The binder covered a long stretch of a CN hydrolase domain-containing protein from Bacillota, a surface formed mainly by β-strands and their connecting loops. It was an 82-residue minibinder that laid a strand alongside one of the target's strands and rested two helices on the neighbouring surface. All structures and binding effects described here were computed rather than measured, and may be mistaken.

Target sequence: MFYVHLNSVWGGHKVKAGIQMCREIRFPEQWRHLAVHGAEVIFYLTNVKGEDNFPVWNSHLISRAAENQRFIISSNIAASEQGCSSMAVSPKGNILTELPAGEEAVQKVVIDLTEVSDWYLSQSRMDLM

Starting binder sequence: SREELERIIAERRRRALRLELDIVEEADAAEDPAESERRSARELTVPVFASEKSDSPVHEKWVKISDILQEIERLEDELDRQ

The predicted pose of the binder on its target:
């Protein structure tokens, strides 16, 4: 859990963010933990190949954003056999941008943190975790 | 020992986190002031990147992150064998 310090946009306002890596995509409880502790954006860093992973990994990323009502920003290697998309996903599960496989790219995306919601968390069964 | 592996993994995660923070903060600082003035207080500009071959500053940090991610995976595998 960490804060992103934004000097040029917010006058020093901090955004609470989380980070997840590689195999952690398979552990939904860790992403919920970040959300419960106030993360509004979760960065996912991975170096995964294998086109067979594509439907599963991307489904996880979309679900992690939607089920927690948080932004997910994933970054992966630029390989033609990319195992998941480098993409930004909104709290509603919408893909805001998705980078082409196999090409190096850096794309900036504007995310509106007012879309983050605690509604699902307020319904959460923490006693079941 | 298990505790030693956990300590090393935690240190590696902190290094990757610092590099990611640098990438995000650099992207924010490079924003066009005209675009920045149009932002509301709750809008954030974030980078989405895919990098393997580039001489950009993001590429240098990404190569380091990628190496750290591979190392963390090896250490996690070893931890699972404990």
């Amino acid at each position: 859990m960490f804060y992103v310090h934004l000097n040029s946009v917010w006058g020093g306002h901090k955004v609470k963010a989380g980070i997840q890596m590689c195999r952690e995509i398979r552990f939904p409880e860790q992403w919920r933990h970040l959300a419960v502790h106030g993360a509004e954006v979760i960065f996912y860093l991975t170096n995964v190949k294998g086109e067979d992973n594509f439907p599963v990994w991307n489904s996880h990323l979309i679900s992690r954003a939607a089920e927690n009502q948080r932004f997910i920003i994933s970054s992966n290697i630029a390989a033609s056999e990319q195992g998941c998309s480098s993409m930004a996903v909104s709290p509603k599960g919408n893909i805001l941008t998705e980078l082409p496989a196999g090409e190096e790219a850096v794309q900036k995306v504007v995310i509106d943190l007012t879309e983050v919601s605690d509604w699902y968390l307020s319904q959460s069964r923490m006693d079941l975790m | 020992s298990r505790e030693e592996l956990e300590r090393i993994i935690a240190e590696r995660r902190r290094r990757a986190l610092r590099l990611e923070l640098d990438i995000v903060e650099e992207a924010d600082a490079a924003e066009d002031p005209a675009e920045s003035e149009r932002r509301s207080a709750r809008e954030l500009t974030v980078p989405v990147f895919a990098s393997e071959k580039s001489d950009s500053p993001v590429h240098e940090k990404w190569v380091k992150i990628s190496d750290i991610l591979q190392e963390i995976e090896r250490l996690e595998d070893e931890l699972d064998r404990q």

The binder's strand, residues 43 to 49, paired through its backbone with the target's Gln107, Val109 and Ile111. Its first helix lay over the target's Ile19, Met21 and Phe43, and its third ran past the target's Leu45 toward Arg23. Each design changed the baseline, meaning the best design so far, beginning with the starting binder. All changes refer to binder residues.

## Design 1: F49T and E73H

With F49T and E73H, the design came out about level with the baseline in the prediction. In the binder's strand, Thr49 kept the backbone hydrogen bonds to the target's Ser75 and Ser86, which need no aromatic ring. On the third helix, His73 gave up the glutamate's salt bridge to the target's Arg23, suggesting that this pairing was dispensable. Neither change was kept.

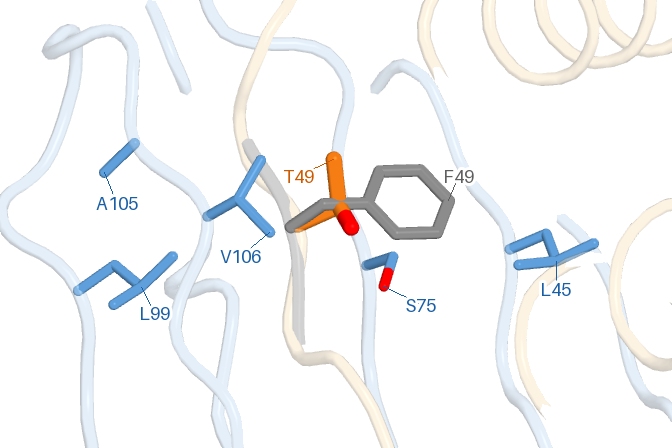
F49T near the target's Leu45, Ser75 and Val106, with the old side chain gray, the new one orange and target residues blue. These views use one predicted model apiece and draw its polar contacts as dashes; the description keeps to bonds found in a majority of the models.

## Design 2: R13F and R39I

R13F with R39I gave a far poorer predicted binder, which could not be placed reliably on the target. Arg13, on the binder's first helix, had rested against the target's Met21 and formed a salt bridge with Glu24. Phenylalanine could supply the nonpolar contact but not the charge. The binder's loop residue Arg39 had touched the target's Val110, so either change could have contributed. The baseline stood.

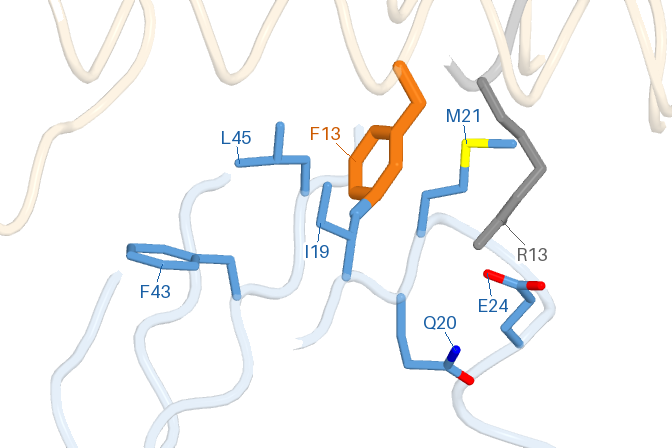
R13F beside the target's Ile19, Met21 and Glu24.

## Design 3: R13Y and E43R

The pair R13Y and E43R fell far behind in the prediction, leaving the binding position uncertain. An arginine at binder position 43 might have been expected to help, since the original glutamate sat near the target's like-charged Asp112. Any such benefit did not rescue the design, and suspicion again fell on losing the binder's Arg13. Both changes were dropped.

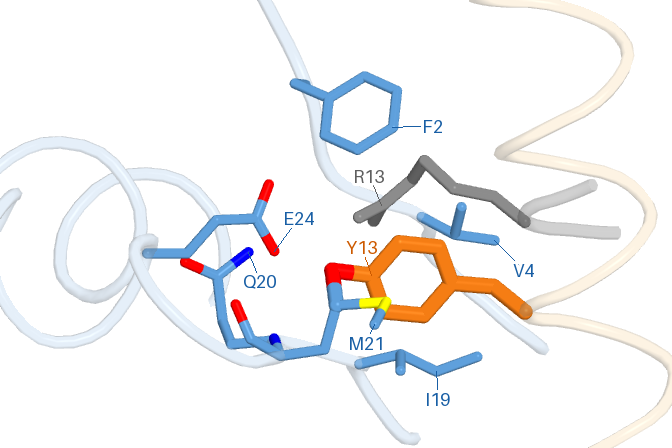
R13Y with the target's Ile19, Met21 and Glu24.

## Design 4: S36I and F49L

Introducing S36I and F49L left predicted binding essentially unchanged. Position 36, on the binder's second helix, had no lasting target contact with either residue. Leu49, like threonine before it, preserved the backbone hydrogen bonds and the contact with the target's Val106, again suggesting that the ring added little. The baseline was retained.

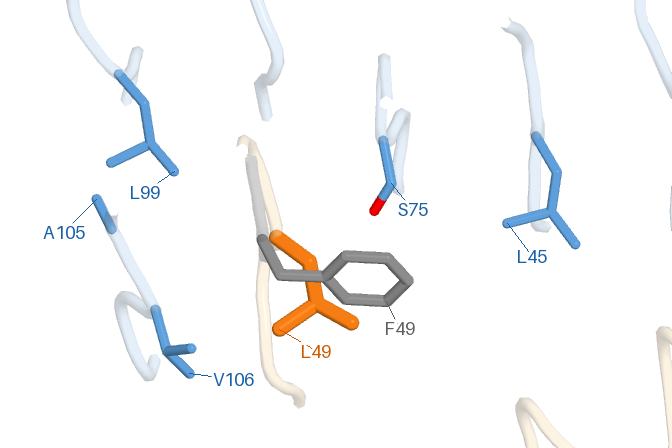
F49L near the target's Leu45, Ser75 and Val106.

## Design 5: R13L and R42Y

The design carrying R13L and R42Y was a much poorer predicted binder, with no dependable placement. Tyrosine could not reproduce the salt bridge from the binder's loop residue Arg42 to the target's Glu40. However, aromatic and aliphatic replacements of the binder's Arg13 had now all accompanied the same collapse. That implicated its charged side chain, although it was never changed alone. The pair was discarded.

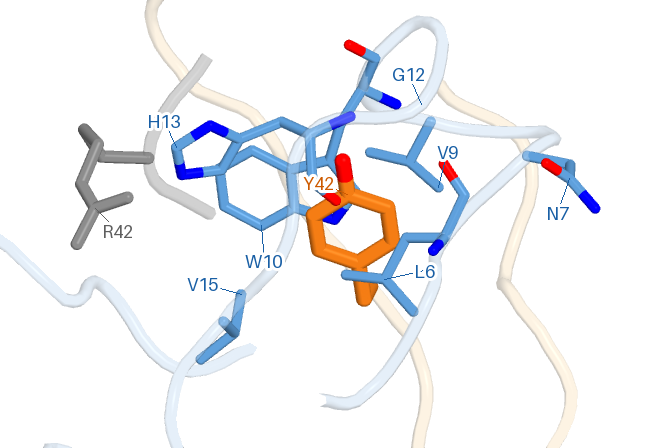
R42Y laid onto the earlier design's pose, near the target's Trp10, His13 and Val15.

## Design 6: E43M and L69V

Combining E43M with L69V put the design far ahead in the prediction. In the binder's strand, Met43 still touched the target's Val110 and Asp112, but no longer brought a negative charge to the aspartate. On the third helix, the smaller Val69 stayed against the target's Met21, Leu45 and Thr46, left Cys22, and reached Asn47 and Ile77. The binder's Ser66 and Gln70 also met Ile77.

Relief of charge repulsion and a closer-fitting helix were both plausible causes, and their shares could not be separated. This design became the baseline.

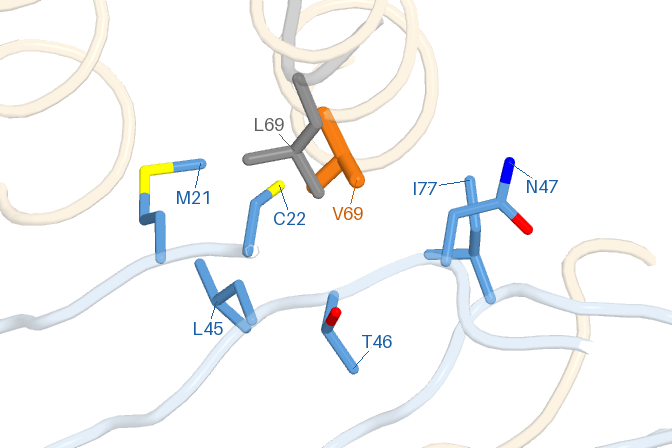
L69V among the target's Met21, Leu45, Thr46, Asn47 and Ile77.

## Design 7: S51K and I65W

S51K and I65W together made a far poorer predicted binder. In the loop after the binder's strand, Ser51 had hydrogen-bonded to the target's Gln82 and to the backbone of Asn76, Ala78 and Glu103. Lysine lost this network, probably being too long for the space. On the third helix, Trp65 extended beyond the target's Leu45 to Ser75 and Ile77, but the binder's Trp62 lost touch with Ser75, perhaps through crowding. Neither change was adopted.

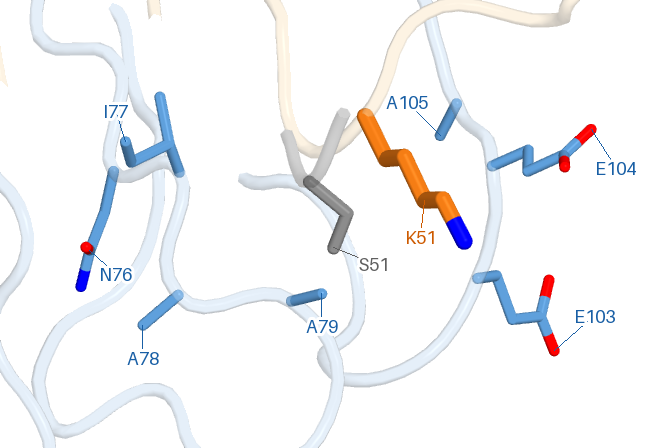
S51K beside the target's Asn76, Ala78, Glu103 and Glu104.

## Design 8: A16N and A41G

With A16N and A41G, the design came out well behind in the prediction, by a large margin that the contacts only partly explained. On the binder's first helix, Asn16 still touched the target's Met21, but placed a polar amide against a nonpolar side chain. Gly41 lost a backbone hydrogen bond to the target's His13, possibly because glycine loosened the binder's loop. Both alanines stayed.

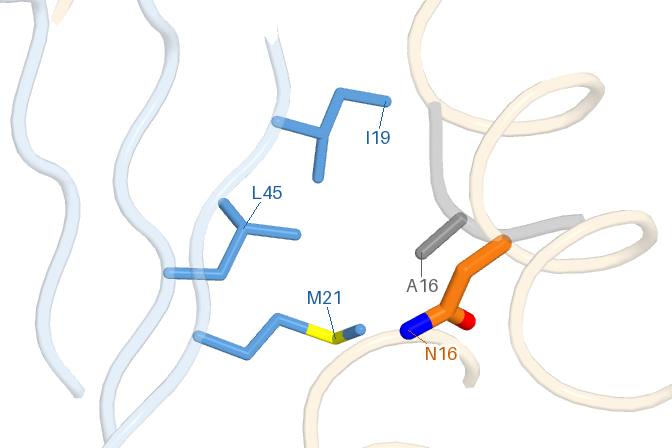
A16N near the target's Ile19, Met21 and Leu45.

## Design 9: E20M and E31V

E20M with E31V produced a better predicted binder. Position 20, on the binder's first helix, faced the target's Phe43 before and after, and methionine probably suited that ring better than a carboxylate, which is costly to shield from water. The binder's Leu17 also gained contact with Phe43, while its Val24 lost it. Loop position 31 had no persistent target contact, though an indirect effect remained possible. Both changes entered the baseline.

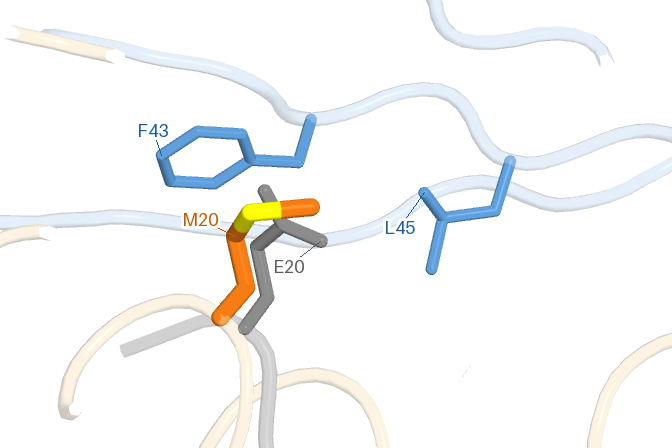
E20M beside the target's Phe43 and Leu45.

## Design 10: L44F and F49H

The changes L44F and F49H, both in the binder's strand, left the design behind in the prediction. Phe44 kept the leucine's contacts and added the target's Trp10 and His13, while His49 retained those of the phenylalanine. Elsewhere, the binder's Arg13 lost its hydrogen bond to the target's Ile19 backbone, and its Leu17 left Phe43. The cost may have been indirect, as the changed positions offered no clear explanation. The baseline was unchanged.

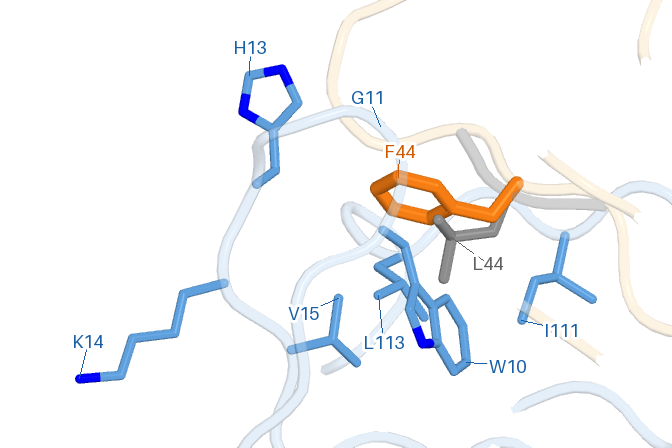
L44F among the target's Trp10, His13, Val15 and Leu113.

## Design 11: T45V and V46S

T45V paired with V46S came out far behind in the prediction, and the binder shifted on the target. Its Val46 had nestled against the target's Ile73 and Ile111 while pairing with the Val109 backbone. Ser46 instead bonded to the backbone of the target's Ala78, and binder residue 45 moved from the target's Lys108 to Leu99. Replacing a nonpolar, strand-favouring valine with serine probably removed an anchor, though T45V may have contributed. Neither was carried forward.

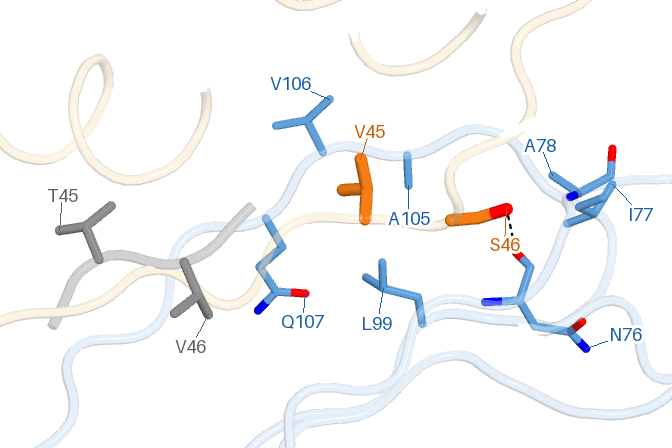
V46S and T45V, with the old binder laid onto the new pose, near the target's Ala78, Leu99 and Val106.

## Design 12: L17S and L44F

L17S and L44F gave a predicted binder about as good as the baseline. On the binder's first helix, Ser17 gave up most of the leucine's contacts, keeping the target's Ile19 and adding Phe2. The binder's Met20 and Leu21 gained contacts nearby, perhaps compensating. Phe44 again reached the target's His13, so the ring could be accommodated, though neither design containing it improved. Both leucines were retained.

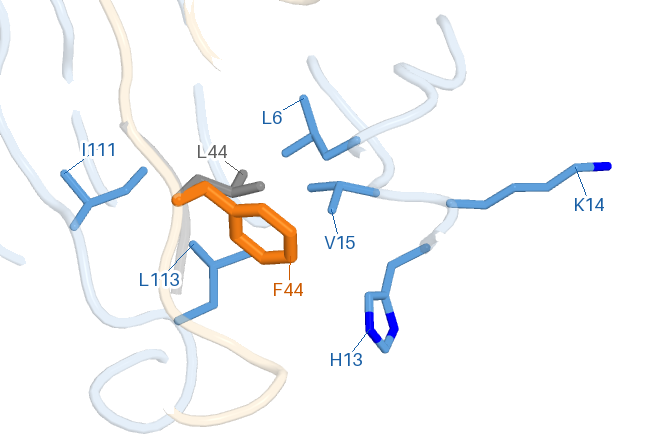
L44F with the target's Leu6, His13, Val15 and Leu113.

## Design 13: E25V and A50Y

A poorer predicted binder resulted from E25V and A50Y. On the binder's first helix, Val25 lost the longer glutamate's contact with the target's Trp10. Just beyond the strand, Tyr50 added contacts with the target's Asn76, Ala101 and Glu103. These evidently brought no net gain, perhaps because the bulky ring strained the fit or the Trp10 contact mattered more. The pair was set aside.

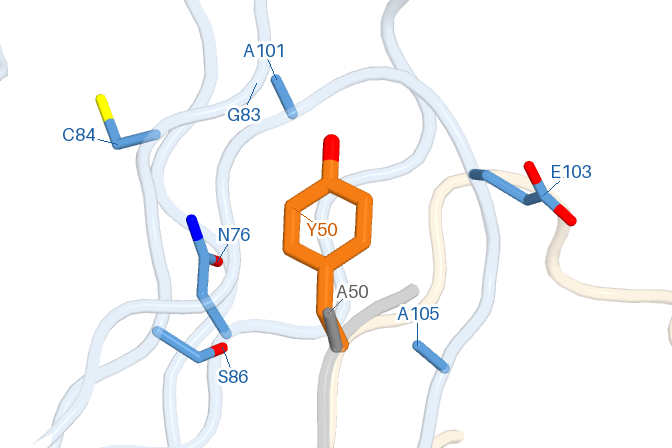
A50Y near the target's Asn76, Ala101, Glu103 and Ala105.

## Design 14: R14E and R42G

After R14E and R42G, the design was roughly tied with the baseline in the prediction. Glu14, on the binder's first helix, lost contact with the target's Val4. Gly42 lost the salt bridge to the target's Glu40, yet kept its backbone hydrogen bond with Leu113. Neither arginine therefore seemed essential, which strengthened the case against R13L in design 5. The baseline remained in place.

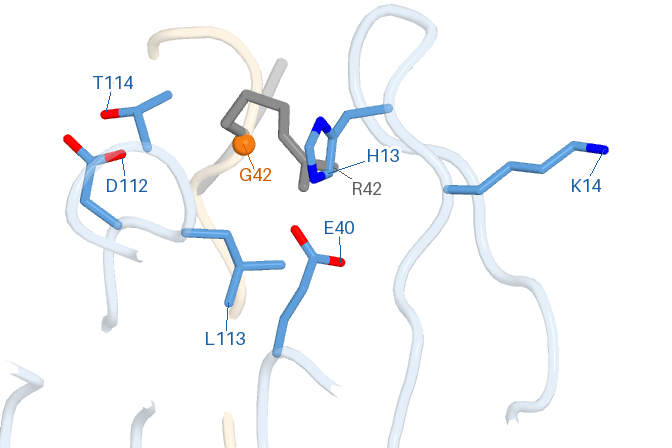
R42G beside the target's Lys14, Glu40, Leu113 and Thr114.

## Design 15: T45M and S51N

Making T45M and S51N put the design behind in the prediction. In the binder's strand, Met45 added the target's Val110 to its contact with Lys108, and Asn51 made further contacts with the target's loops at Ala79, Glu103 and Glu104. These gains did not explain the decline, though the binder's Arg13 lost its bond to the target's Ile19 backbone. Methionine also favours strands less than threonine does. Neither change was kept.

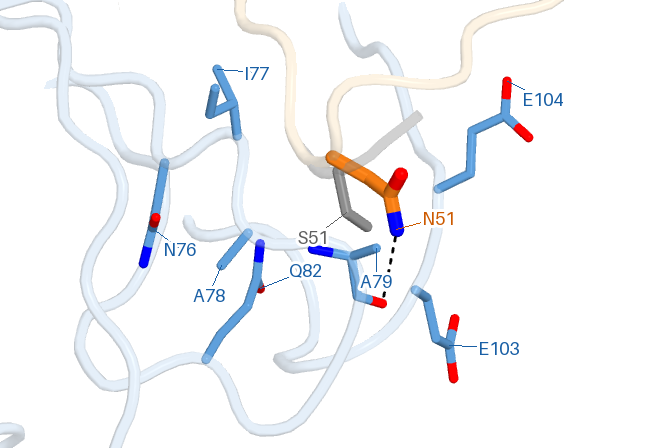
S51N among the target's Asn76, Ala79, Glu103 and Glu104.

## Design 16: E25Q and R42W

E25Q together with R42W made a poorer predicted binder. The binder's Gln25 left the target's Trp10 and only grazed Ser8. Trp42 lay against the target's His13, Leu113 and Thr114 but lost the Glu40 salt bridge. Since the glycine design had tolerated that loss, the ring's bulk or the missing Trp10 contact seemed likelier causes. Both changes were dropped.

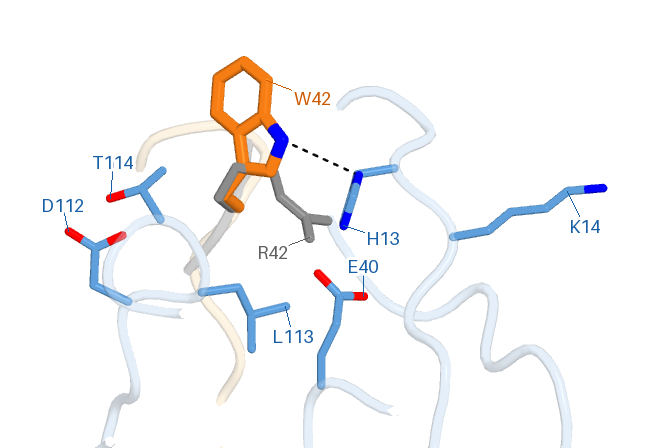
R42W near the target's His13, Glu40, Leu113 and Thr114.

## What the predictions favour

The best design was design 9, which carried E20M, E31V, E43M and L69V and came out far ahead of the starting binder in the prediction.

Final binder sequence: SREELERIIAERRRRALRLMLDIVEEADAAVDPAESERRSARMLTVPVFASEKSDSPVHEKWVKISDIVQEIERLEDELDRQ

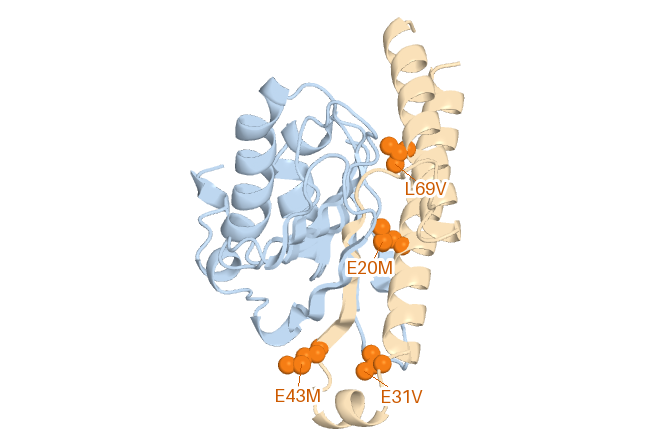
The whole final complex, with the target pale blue, the binder pale orange and side chains that differ from the start as orange spheres.

Because changes came in pairs, the lessons for individual positions remain inferences. The predictions favoured a binder strand paired with the target's Gln107 to Ile111 stretch, with nonpolar Val46 against Ile73 and Ile111. They also favoured arginine at binder position 13, lying along the target's Met21 and pairing with Glu24. The improved designs replaced glutamate with uncharged methionine at binder positions 43 and 20, facing the target's Asp112 and Phe43 respectively, and put a compact valine at position 69 near the target's Met21 and Ile77.

Binder positions 42 and 49 appeared to contribute chiefly through their backbones, although not every side chain was tolerated in the pairs tried. The predictions argued against stripping the charge from position 13, making position 16 or 46 polar, losing Glu25's contact with the target's Trp10, or enlarging positions 50, 51 and 65. On this surface, matching charge and size appeared to count for more than adding contacts.